Designing a minibinder against an IrrE N-terminal-like domain

How does a small protein grip a site that mixes exposed backbone, oily side chains and charges of both signs? Backbone needs hydrogen-bond partners, oily groups need cover, and charges are costly to pull out of water. That was the problem posed by the IrrE N-terminal-like domain-containing protein from Candidatus Moranbacteria.

The target sequence: MKSYEGINLNAEDIAKAIYDGIKEEMPSEFSLIKWTEENLGIRVKISHTDSKEFKPSGLEYFDPARNIFQIWINSKEPEYRQRFTLCHEIAHIIRNSGLKYGFSTGDIYSAWGEERFCERFAAAFLMPKILFRDKWNSITDGDIWKRARLAKFFGVSGDAIYYRAKELKLGNE

The starting binder, 77 residues long: MKELTLNVRLSYYNEKASPGYEVKEFEITEEIPDGLTEEEAKEIVDKMVEVLLKVDPESDFSDVAKELLEVVKLFSQ

The predicted pose of the binder on its target:
């Protein structure tokens, strides 16, 4: 049965609880970092780099010399991707809170729930269900710019809007 | 000697991947001298991160591991 319970601690519910608990009208990824530090008793440092040698979108590790989590974000990527990547990295920390901070080498498709959790969490935090549904319904489906308007409003990619709408069963997508 | 462990995640955005990131994870454990100063310990971590900043999905793990070991050896005396 355990796979059902793992899915049931799903990213949507956790993201909603955190989003609502932050007590800001539009919590940001920085609000999420502050929440994480305050509620999980950890320290997180975010650095951005535009180095040509920096290949990933994000780098995360626990720094034992400083006793903090270090997250590096690739600033050569579009801002909406940087936001999503940051939330994705924080989601790993949140999911593993109270557990070992070590990770096995994993296939992003075969990890039962971890990468899926982190992507769903990032999406749900940046595009909260109720607000997303309200904004989606405020723009006619005939508006050819609907996806672009939503992407701008939420600060995410057009693909993120498409998949979020599909996940929430909105429209015909 | 004592052990220094880094658990490192490298996330590469991939529009074609589901869930959208390709992830490489490393658990790196190296023995370091007991007498290192706080600044020396930070320097080891920072130099190891310099190696990791250059890793991409195509990187050979054995080459990465060799470079990380060389960093630690600088502090072994």

Nothing was measured at the bench; every structure and every effect on binding was a model's prediction. Each variant was made from the running best, initially the starting binder, and compared with it.

1. We began with S18→E + K54→E. The binder's S18, in a loop, had no steady target contact, while K54, in its first helix, formed a salt bridge with target E53. Applied to the running best, the pair was predicted to be binding-neutral, and it was not kept. E18 gained a salt bridge with target R116, while E54 faced the like charge of E53. The two effects may have cancelled, or both may have been small.

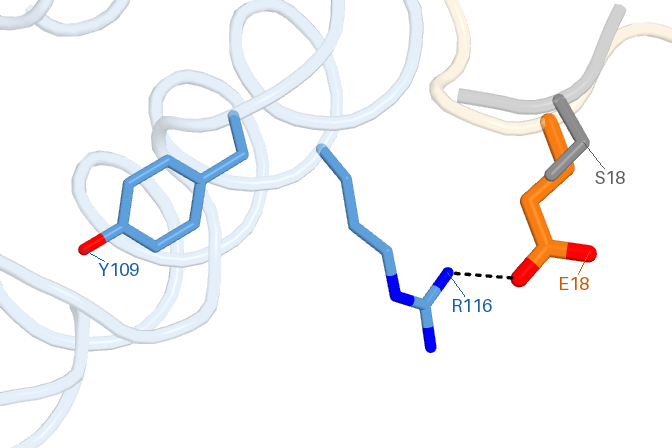
S18→E beside target Y109 and R116, with the old side chain gray, the new one orange and target residues blue. Each close-up shows one of several predicted models, with close polar atoms joined by dashes; some don't hold up in repeat predictions, and the text doesn't count them.

2. Next came E22→D + K54→E, pairing the same charge reversal opposite target E53 with a swap at a second-strand position that had no lasting contact. For binding to the target, this was computed to be neutral. D22 stayed out of contact, and E54 still rested against E53 without the salt bridge, suggesting that the bridge was worth little.

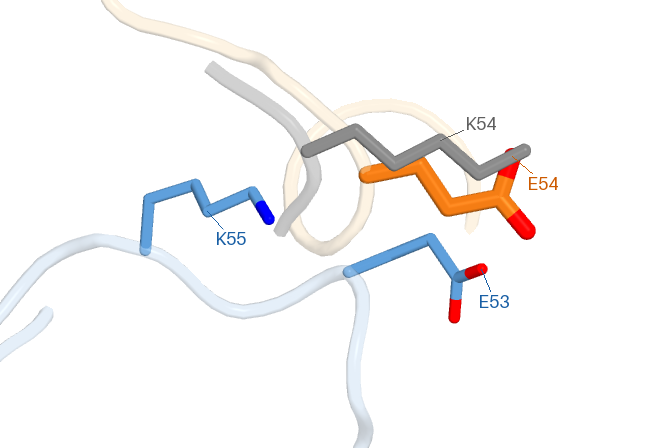
K54→E near target E53 and K55.

3. In E3→K + K42→R, the binder's E3 lay clear of the target on the first strand, and K42, in the first helix, leaned on target A65 and R66. The variant was predicted to bind about as well. K3 found no partner, while R42 kept both contacts despite lying near the positive charge of R66. Either long, basic side chain apparently served.

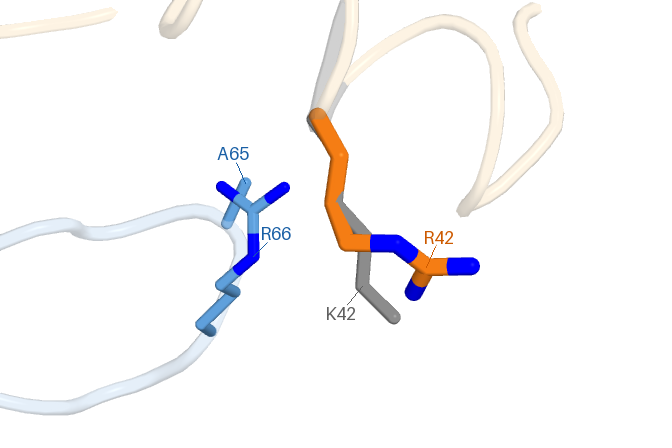
K42→R with target A65 and R66.

4. V49→W + K54→N altered two first-helix residues, which had touched target Y61 and E53 respectively. Applied to the running best, these swaps strongly disfavored binding in the model. W49 reached target Y61 and W72, N54 only grazed E53, and binder K42 lost target A65. Since the salt bridge at 54 had seemed dispensable, the likelier cause was a bulky tryptophan disturbing the seating of the helix, though neither swap was tested alone.

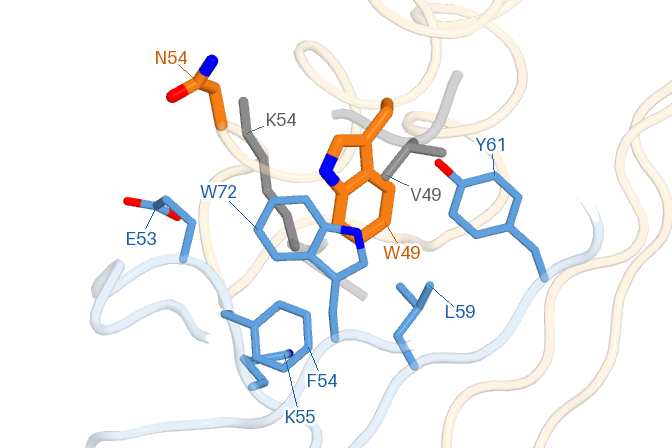
V49→W + K54→N among target E53, F54, L59, Y61 and W72.

5. P19→Y + E25→K replaced a loop proline that brushed target E119 and a second-strand glutamate close to target E114. For predicted binding, the combination was neutral. Yet Y19 spread across a patch including target F84, Y163 and R164, hydrogen-bonding to E167 and the R164 backbone, and K25 formed a salt bridge with E114. The contacts did not explain why this brought no gain.

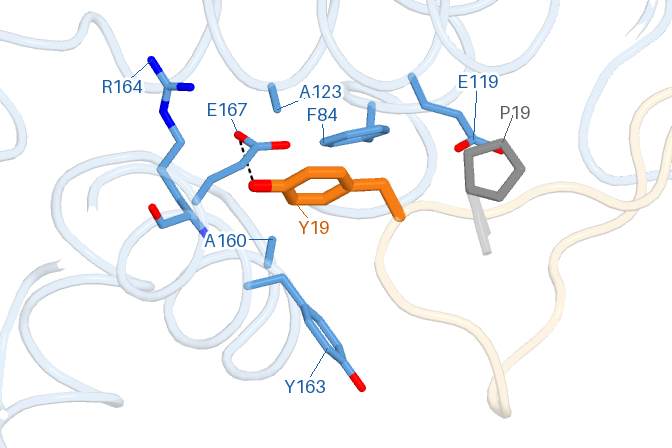
P19→Y, with the old binder overlaid on the new pose, amid target F84, E119, Y163, R164 and E167.

6. In L6→Y + E22→N, the first-strand leucine had lain against target Y61, while binder E22 had no regular partner. This variant was expected to bind worse. Y6 touched target P64 instead of Y61, and N22 remained unengaged. A rigid ring may have fitted beside Y61 less well than leucine, although the asparagine could also have contributed.

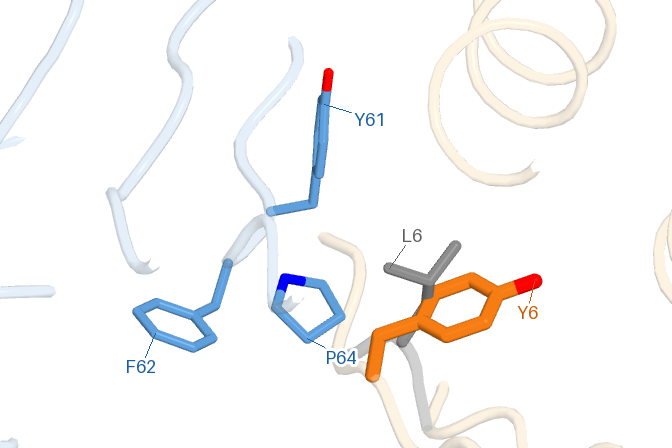
L6→Y alongside target Y61, F62 and P64.

7. R9→A + L10→G changed the middle of the first strand. Binder R9 had made salt bridges with target E60 and E114 and lain against H92, while L10 had covered target P56 and L59. Applied to the running best, the pair disfavored predicted binding. A9 retained the backbone hydrogen bond to E60, but the arginine's other contacts vanished and G10 scarcely reached the target. Backbone pairing apparently needed side-chain support, and glycine may also have loosened the strand.

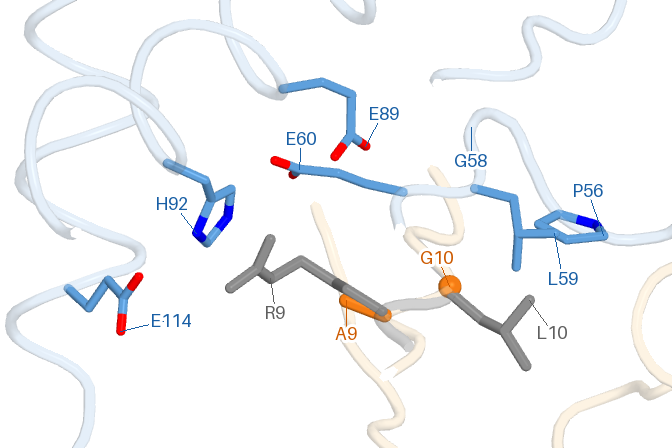
R9→A + L10→G facing target P56, L59, E60, H92 and E114.

8. E22→D + K42→R combined swaps at the uninvolved strand glutamate and at the lysine resting on target A65 and R66. For binding to the target, the modelled effect was neutral. D22 again touched nothing consistently and R42 preserved the packing, in line with the earlier tolerance of these conservative changes.

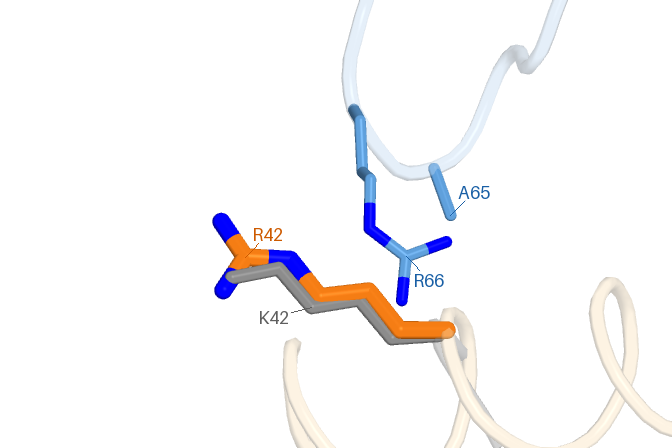
K42→R next to target A65 and R66.

9. In V8→W + E15→Q, the first-strand valine had contacted target Y61, and the loop glutamate had formed a salt bridge with target R81. The variant bound worse in the prediction, leaving the starting binder as the running best. W8 touched target L59 and Y61, and Q15 hydrogen-bonded to target D159. Elsewhere, binder Y21 lost its backbone hydrogen bond to target E119, and binder V45 lost target P64. The large ring may have shifted the binder, but the missing salt bridge could also have mattered.

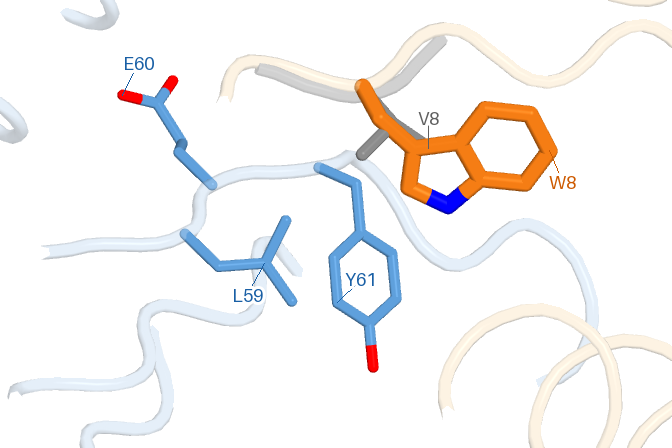
V8→W with target L59, E60 and Y61.

10. P19→G + K66→E changed the loop proline that skimmed target E119 and a second-helix lysine with no steady target contact. Applied to the running best, the pair was predicted to favor binding, and both swaps were carried forward. G19 hardly touched target F84 and E66 had no partner, so direct contacts offered no explanation. Glycine may have allowed a loop shape unavailable to proline or tyrosine, or the charge reversal may have acted indirectly.

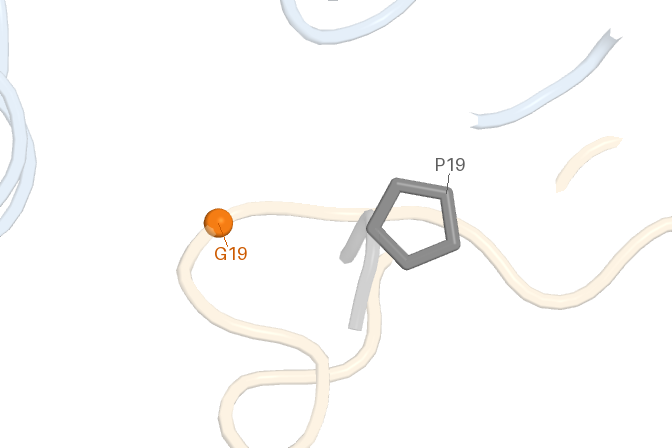
P19→G, with the old binder overlaid on the new pose and no target residue near enough to draw.

11. Then came L53→F + E67→D. In the running best, L53 of the first helix lay against target E53 and F54 and made a backbone hydrogen bond with K55; E67, in the second helix, had no lasting contact. For binding to the target, the pair was computed to be beneficial, and this became the running best. F53 kept the backbone bond and nestled against target F54, L59 and W72, while binder K54 gained a backbone hydrogen bond to target E53. D67 remained unengaged. A phenyl ring plausibly suited that hydrophobic, partly aromatic patch, though its effect was not isolated.

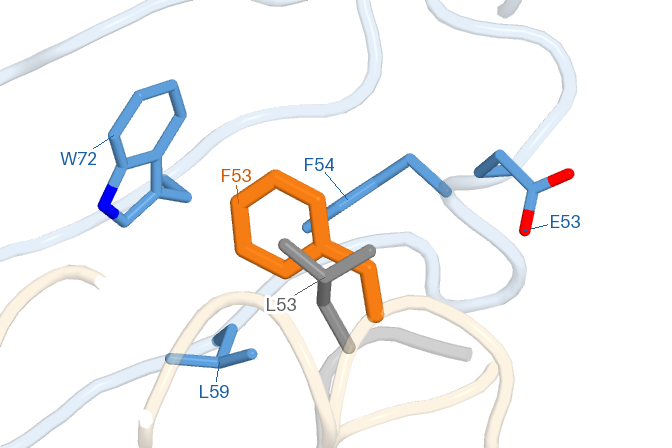
L53→F among target E53, F54, L59 and W72.

12. In L10→W + S18→N, the strand leucine had covered target P56 and L59, and the loop serine by now rested on target W112. The variant was predicted to bind about as well and was set aside. W10 covered the same residues, while N18 met target Y163 instead. Position 10 seemed to have room for a larger hydrophobic group without clearly profiting from it.

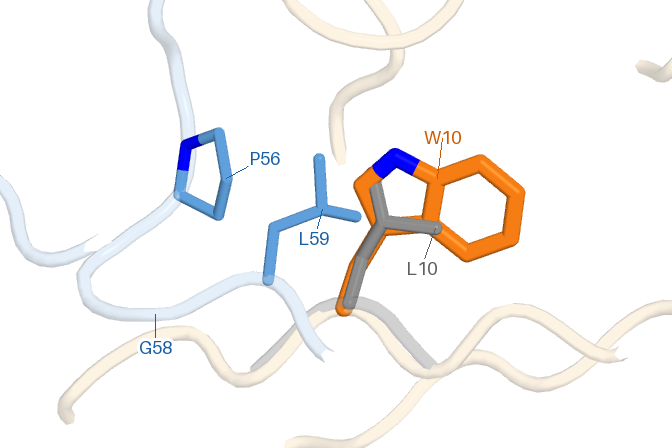
L10→W against target P56, G58 and L59.

13. N7→M + S18→V replaced a first-strand asparagine at the fringe of target E60, Y61 and F62, along with the serine on target W112. Applied to the running best, the swaps were binding-neutral in the model. M7 stayed peripheral and V18 still touched W112, so the added hydrophobicity probably buried little new surface.

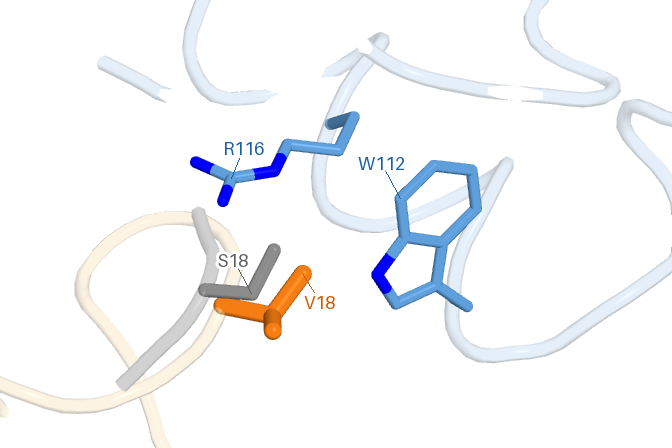
S18→V near target W112 and R116.

14. In Y12→D + K54→A, the first-strand tyrosine had lain across target K55 and P56, and the lysine had made its backbone bond with target E53. For predicted binding, the pair was severely detrimental. D12 gave up that packing and sat near the negative charge of target E77, A54 lost the backbone bond, and binder V8 and V49 lost hydrophobic contacts. Putting an acid in place of a well-seated ring was the likeliest cause, although the alanine could have shared the blame.

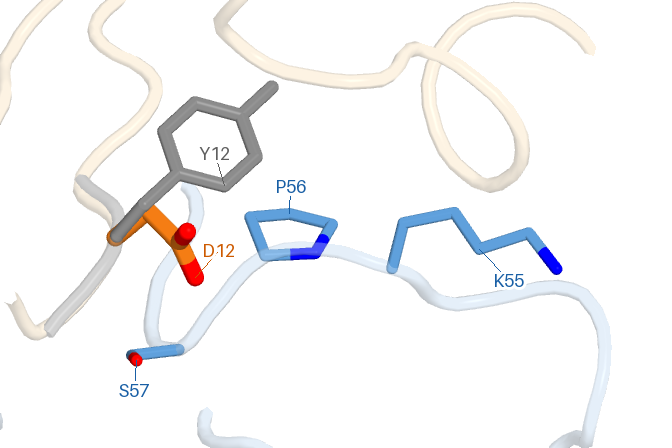
Y12→D beside target K55, P56 and S57.

15. S18→D + G20→L changed two loop residues, the serine against target W112 and a glycine just reaching target E119. The variant was expected to bind about as well, so the running best stood. D18 formed a salt bridge with target R116, and L20 touched target F84 while its backbone hydrogen-bonded to E119. Lost flexibility or the cost of shedding water may have offset these additions.

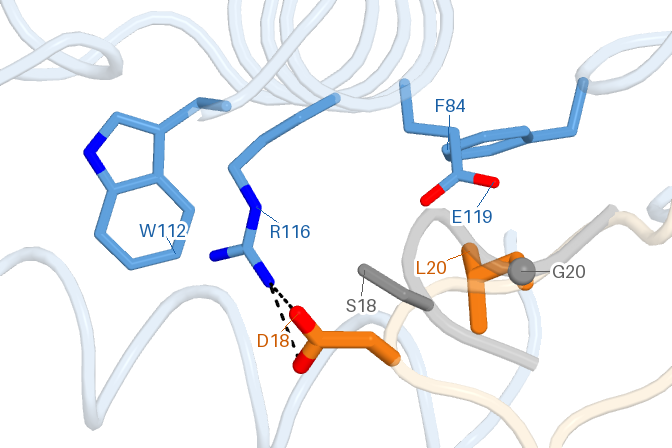
S18→D + G20→L with target F84, W112, R116 and E119.

The overall best was variant 11, carrying P19→G + L53→F + K66→E + E67→D. It was predicted to bind far better than the start, with a confidently modelled interface.

Its sequence: MKELTLNVRLSYYNEKASGGYEVKEFEITEEIPDGLTEEEAKEIVDKMVEVLFKVDPESDFSDVAEDLLEVVKLFSQ

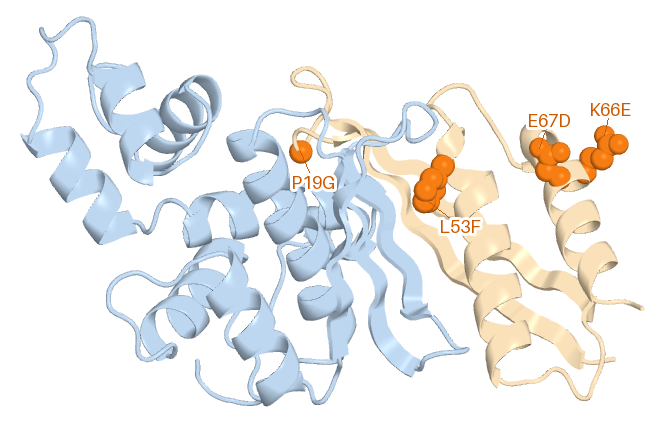
The whole final complex, with the target pale blue, the binder pale orange and side chains that differ from the start as orange spheres.

What, then, did this target want? The predictions favored a binder strand whose R9 and S11 paired with the target backbone at E60, G58 and S57. Its side chains supplied the support: modest aliphatic groups at 6 and 8, arginine at 9 for target E60 and E114, a hydrophobic group at 10, and tyrosine at 12 over target K55 and P56. On the binder's first helix, they favored a compact valine at 49 and phenylalanine at 53, facing target F54, L59 and W72. Binder Y13 lay on target R81, and Y21 on target F84, T85 and H88, though neither was varied. The preferred loop had glycine at 19.

The predictions argued against variants that put tryptophan at 8 or 49, tyrosine at 6 or an acid at 12, or that stripped the side chains from 9 and 10, with the caution that these swaps all came in pairs. Extra loop contacts and peripheral salt bridges brought no clear reward. The modelled advantage lay with a design that preserved the strand's fit and covered the hydrophobic patch beside it.